Researcher: The target is a putative tail terminator protein from Lokivirus: MTTNYIAARDSIFGLIKEAASHFDYIPHIEYPMIVNKKKPDASKIWLRASTQIVTEEQSALSTCEQSDGKKLYTTYGLAIIEFYIPRSEPNGTLALMWATQLRNAFRNASSNDGVIYRKARINDGIEPEEQFFRVNVVANFEFDEVK

The starting design is a 64-residue minibinder: MLEEFIEELVRLYREGVLSAEDVEGMRELFEMMVRENPDASREAKEQVIEEMRDLLRIYLRMKQ

This is the structural model for those sequences.
Amino acid sequence: MTTNYIAARDSIFGLIKEAASHFDYIPHIEYPMIVNKKKPDASKIWLRASTQIVTEEQSALSTCEQSDGKKLYTTYGLAIIEFYIPRSEPNGTLALMWATQLRNAFRNASSNDGVIYRKARINDGIEPEEQFFRVNVVANFEFDEVK
Amino acid sequence: MLEEFIEELVRLYREGVLSAEDVEGMRELFEMMVRENPDASREAKEQVIEEMRDLLRIYLRMKQ
Repeated sequence: MTTNYIAARDSIFGLIKEAASHFDYIPHIEYPMIVNKKKPDASKIWLRASTQIVTEEQSALSTCEQSDGKKLYTTYGLAIIEFYIPRSEPNGTLALMWATQLRNAFRNASSNDGVIYRKARINDGIEPEEQFFRVNVVANFEFDEVK
Repeated sequence: MLEEFIEELVRLYREGVLSAEDVEGMRELFEMMVRENPDASREAKEQVIEEMRDLLRIYLRMKQ
């Protein structure tokens, strides 16, 4: 099944929102291109979700004759969910449980909407911010598009 | 191995690095990971333990 980047991104954010709906409480999640007038509560775990395109490759299958001039492309990208974890002690284990649940949501996701996830994983944040610990859930995604 | 991981948790508790609450949190996390990965193969069990070791390393950095 083929799709496009906007639909793929919506599917990715939908998966994240669905997984988070089962957490002990629903965290604030920041998405790109949405202006937030309120800052997240610094005493609670909150998330930032984004996607990045890594590369696009033309599929060898798109050389079939009888094409109407359109080609099959595969887009490869990363879904990145950044956890902002207050330094209070109870949040650390809670955050790791949520990160694991989210990673597993990517590992168990169906490809019915044309998005395939691979290598879902949990990584350290590079540097702890003074107020927060940082953990990331990262998943590779790919989808096919005719264009 | 699971046994080596449990021994490490016990050691960290005895040394005062982990509180009893920390050990309980790690145990709950481990049980969730096992429940979410029911594959009984040796390779799958070893992978869960390695992932749990990685999460413990992350957690210990949070406590620094």

Where do they meet?

Modeller: The binder's second and third helices cover a patch around target L96 and M97, bordered by the target's charged R103, R107 and D124. All structures and binding effects here are computed, not measured.

Researcher: The first step changes the binder with D22H and E51Y. D22 has no stable partner, while E51, in helix 3, forms salt bridges with target R103 and R107. What happens?

Modeller: Binding is predicted to weaken sharply, with no reliable placement of the binder. Tyrosine cannot balance those arginines' charge, though D22H may also contribute.

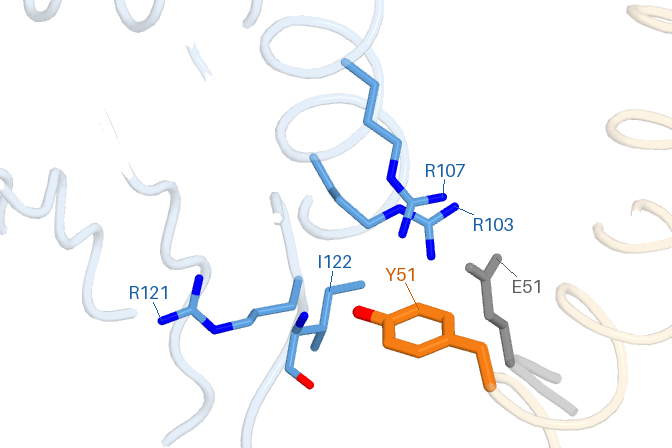
E51Y overlaid on the earlier pose near target R103 and R107, with the old side chain gray, the new orange and target residues blue. Dashes in these pictures mark polar contacts in a single prediction; the discussion ignores those that don't recur across predictions.

Researcher: What about E51D, L55N and L56A in helix 3? E51 pairs with the arginines, L55 rests against target L96 and I122, and L56 has no regular contact.

Modeller: A large predicted loss, leaving the pose uncertain. Polar asparagine probably suits that hydrophobic surface poorly.

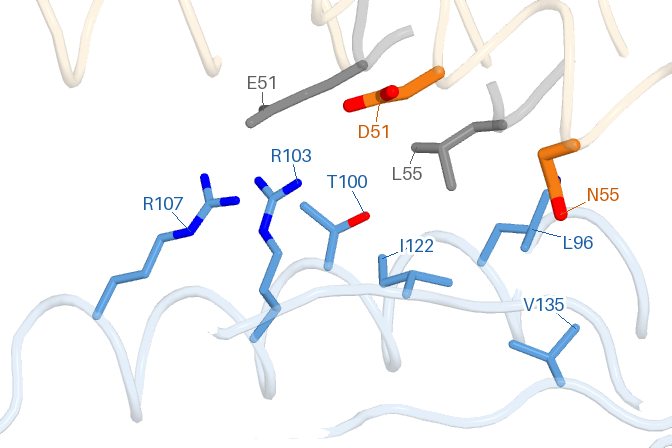
L55N and E51D overlaid on the earlier pose, near target L96, R103, R107 and I122.

Researcher: And F5L, Q47E and Y59L? Only Y59 consistently touches the target, at G92, T93 and L96.

Modeller: Together they are predicted to be strongly deleterious. No dependable pose emerges to show which change is responsible.

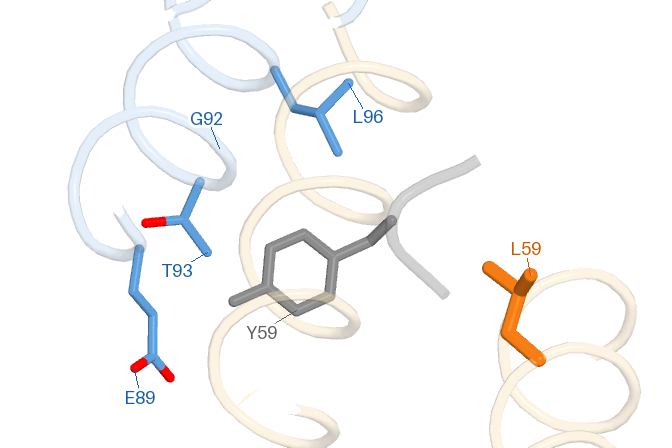
Y59L overlaid on the earlier pose, near target G92, T93 and L96.

Researcher: How do D22N and Q47S fare? Neither original residue steadily contacts the target.

Modeller: They are predicted to weaken binding greatly, and the placement becomes unreliable. The contacts do not explain this.

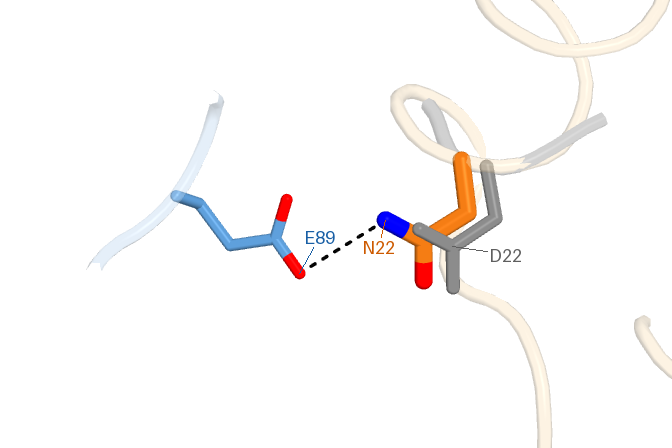
D22N beside target E89.

Researcher: Suppose L29F joins E51D and L55N. L29, in helix 2, meets target L96 and M97; the others hold the arginines and the L96/I122 surface.

Modeller: The predicted loss is large, without a trustworthy pose. A bigger ring apparently cannot offset the other changes, and may itself crowd the interface.

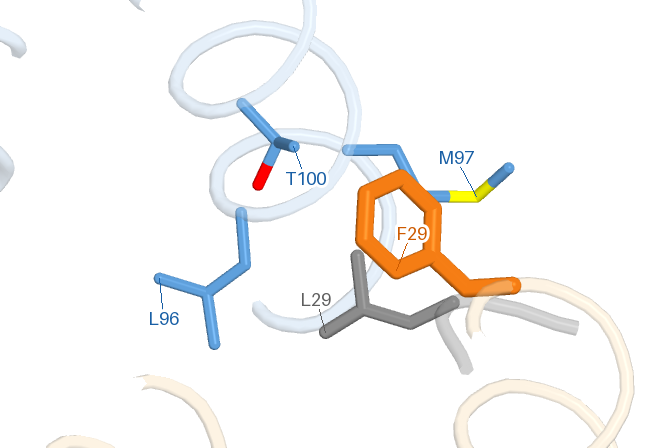
L29F overlaid on the earlier pose, near target L96, M97 and T100.

Researcher: What of E51D with Y59F, at the arginine pair and the target's G92, T93 and L96?

Modeller: That is predicted to be neutral, so the starting design remains the current lead. Both replacements keep their partners, suggesting that a shorter acid suffices and tyrosine's hydroxyl is dispensable.

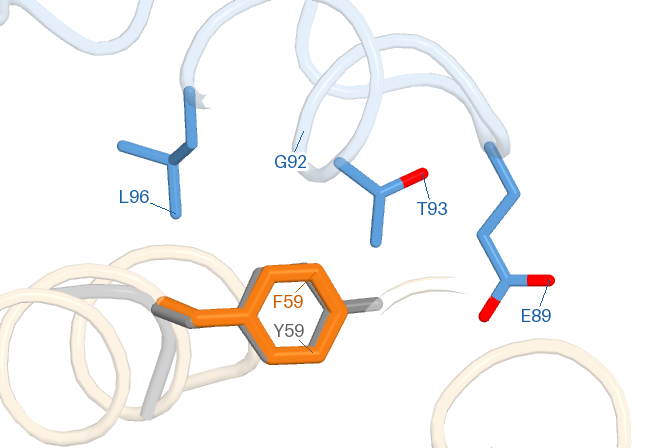
Y59F beside target G92, T93 and L96.

Researcher: And E51D with L55E, changing the arginines' partner and the leucine against target L96 and I122?

Modeller: Predicted binding weakens greatly, and the pose is unresolved. Since E51D is tolerated alongside Y59F, burying a charge at 55 is the likelier cause.

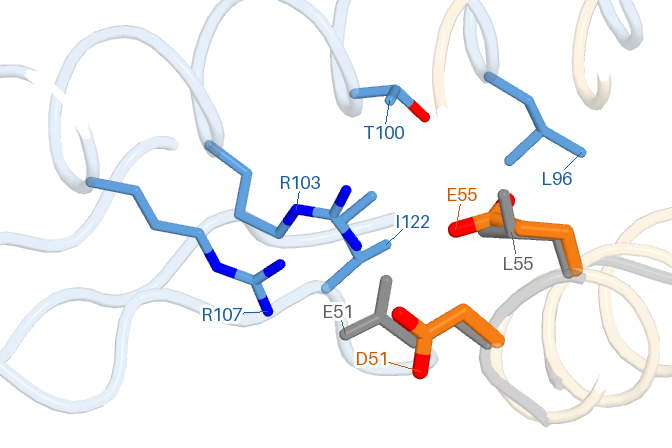
L55E and E51D overlaid on the earlier pose, near target L96, R103, R107 and I122.

Researcher: In helix 2, L29 covers target L96 and M97, and M32 covers M97, T100 and Q101. What do L29F and M32Q do?

Modeller: They bring a large predicted loss and no convincing placement. Extra bulk at 29 or polarity at 32 could spoil the fit around target M97.

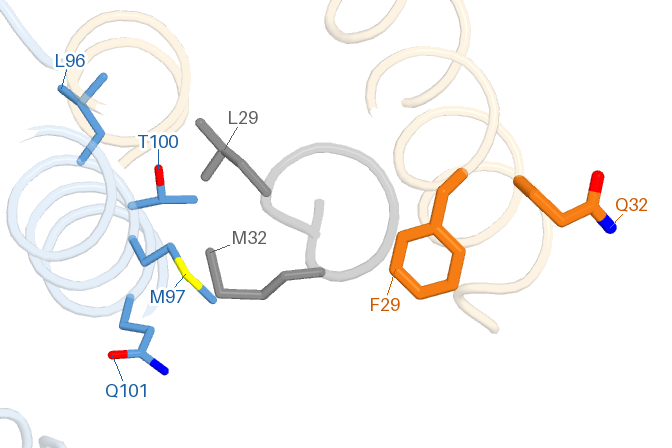
L29F and M32Q overlaid on the earlier pose, near target L96, M97, T100 and Q101.

Researcher: Consider L29M, I58F and M62L. L29 touches target L96 and M97, I58 touches D124, and M62 reaches G92, L96 and F133.

Modeller: The set is predicted to be highly deleterious, leaving the pose in doubt. All remain hydrophobic, so shape probably matters too.

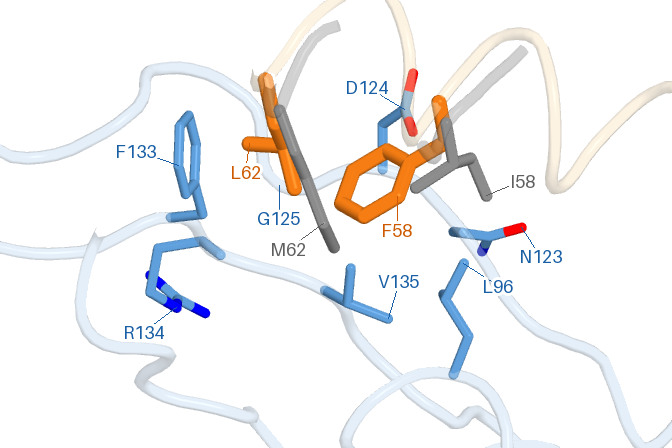
M62L and I58F overlaid on the earlier pose, near target L96, D124 and F133.

Researcher: What about Y59R and M62I? Both original residues lie against target G92 and L96.

Modeller: They are predicted to weaken binding severely, with no settled pose. Arginine's charge or isoleucine's branching may fit this largely nonpolar surface badly.

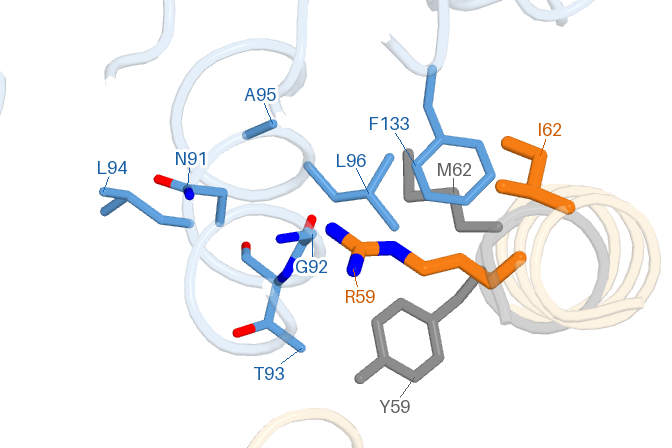
Y59R and M62I overlaid on the earlier pose, near target G92, L96 and F133.

Researcher: And P38A with Y59L? P38 is a loop residue without a stable target partner; Y59 covers target G92, T93 and L96.

Modeller: The pair is predicted to strengthen binding and becomes the current lead. L59 keeps target G92 and T93, and binder I58 picks up L96, although L55 loses I122. The smaller leucine may let helix 3 resettle, but the loop change could contribute.

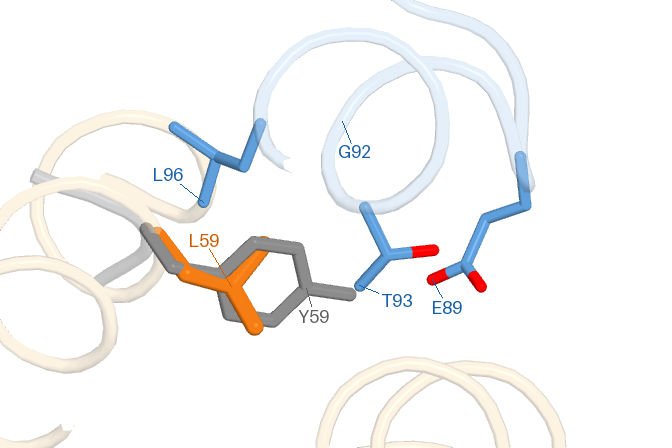
Y59L beside target G92, T93 and L96.

Researcher: On that design, what do E21R, E28A and D39G do? E21 sits near target E89, E28 grazes M97, and loop residue D39 has no lasting contact.

Modeller: They are predicted to be beneficial, and all carry forward. R21 meets target N91, and binder R61 gains F133. Removing repulsion between two glutamates is a plausible reason, though E21R is not isolated.

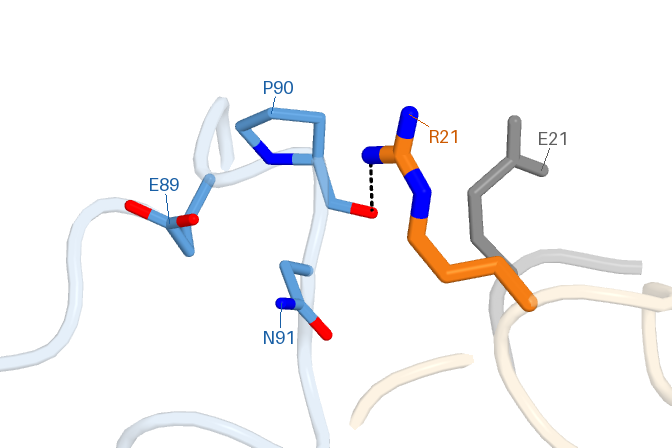
E21R beside target E89, P90 and N91.

Researcher: How about L29Y, E51A and L59F? The old residues contact target L96 and M97, the arginine pair, and G92 and T93, respectively.

Modeller: A large predicted loss, with the binder's position unclear. Alanine cannot form salt bridges, and the new rings may crowd the interface.

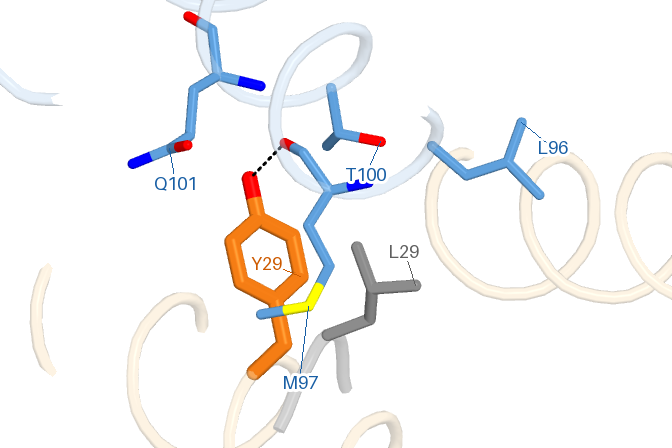
L29Y beside target L96, M97 and T100.

Researcher: And A28F, E36H and L59I? A28 brushes target M97, E36 brushes N104 and N108, and L59 covers G92 and T93.

Modeller: These are predicted to weaken binding greatly, giving no reliable pose. Bulk at 28 or branching at 59 might disturb packing, but E36H cannot be excluded.

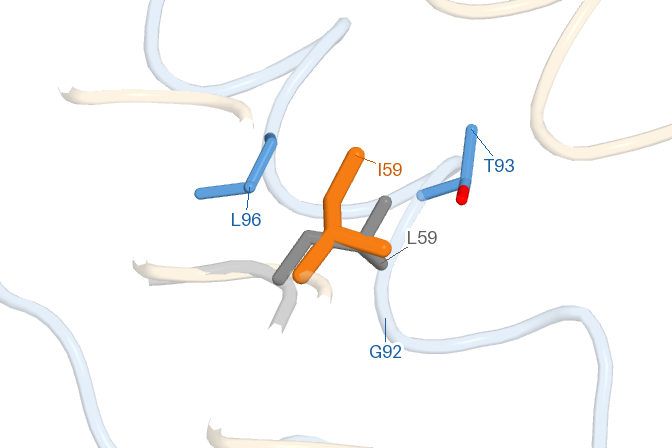
L59I beside target G92, T93 and L96.

Researcher: What of F5L in helix 1 and V34A in helix 2? Neither old residue has a consistent target contact.

Modeller: They give a large predicted gain and become part of the current lead. Neither gains a partner, but binder M26 now meets target L96 and S19 hydrogen-bonds to E89. Meanwhile, binder D22 approaches the like-charged E89, and R61 loses its packing against target D124 and F133.

Smaller side chains may let the helices settle differently. Both F5L and Y59L now appear in predicted gains, so their earlier loss may reflect Q47E or the different background.

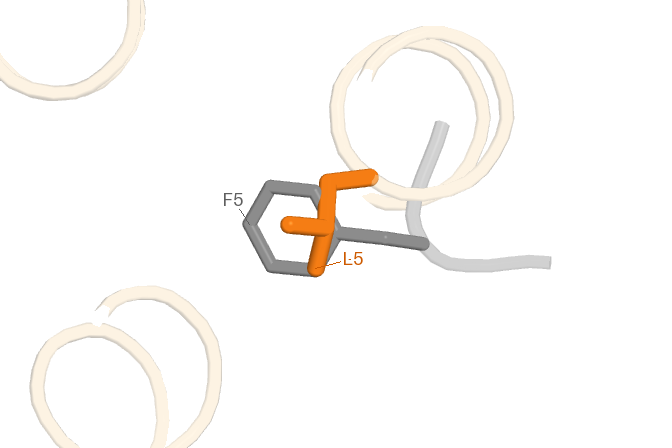
F5L, with no target residue close enough to draw.

Researcher: What follows from E51D and L59S, at the arginine pair and target G92 and T93?

Modeller: They are predicted to be strongly deleterious. D51 keeps both salt bridges, but S59 only skims target L96. Binder M26 loses T93 and L96, and M32 loses T100. Serine is probably too small and polar to replace leucine.

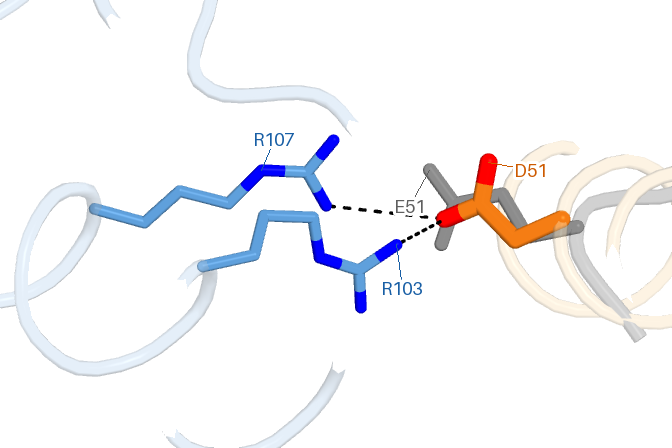
E51D beside target R103 and R107.

Researcher: And M62G with K63L? M62 covers target G92, L96 and F133, while K63 forms a salt bridge with E89.

Modeller: The predicted loss is large. G62 only grazes target R87 and F133, and L63 has no stable partner. Binder S19 and I58 lose target E89 and L96, though L59 gains L96 and R61 packs against D124 again. Losing methionine's packing and lysine's charge probably outweighs those additions.

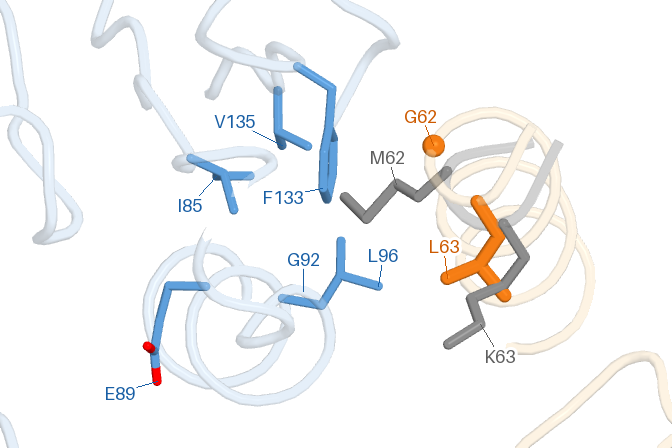
M62G and K63L beside target E89, G92, L96 and F133.

Researcher: What about E51R, L59V and R61W? E51 pairs with the target arginines, L59 covers G92 and T93, and R61 pairs with D124.

Modeller: Binding is predicted to weaken sharply, with no credible placement. R51 would likely repel the arginines, and tryptophan cannot keep the salt bridge to D124.

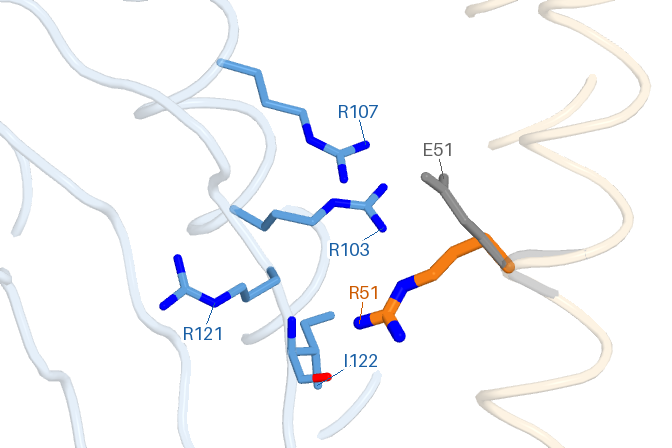
E51R overlaid on the earlier pose, near target R103 and R107.

Researcher: Which design comes out best overall?

Modeller: The one carrying F5L, E21R, E28A, V34A, P38A, D39G and Y59L. Its modelled interface is confident, and it is predicted to bind far better than the start: MLEELIEELVRLYREGVLSARDVEGMRALFEMMARENAGASREAKEQVIEEMRDLLRILLRMKQ

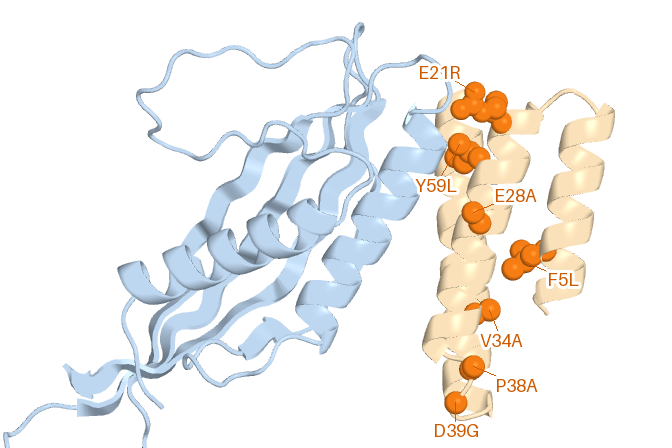
The final complex, with the target pale blue, the binder pale orange and changed side chains as orange spheres.

Researcher: What does this target want from a binder?

Modeller: The predictions favor an aliphatic and methionine-rich center: binder M26, L29, M32, L55, I58, L59 and M62 over target G92, T93, L96, M97, T100, I122 and F133. Around it, they favor an acid at binder 51 for target R103 and R107, positive charges at 61 and 63 for D124 and E89, and hydrogen bonds from S19 and E36 to E89 and N104. Smaller residues at binder 5 and 34, away from the interface, are favored as a pair.

They disfavor combinations that put polar or charged residues at 55 or 59, place rings at 29, remove the acid at 51 or replace M62. Since every step combines changes, these preferences for individual positions remain inferences.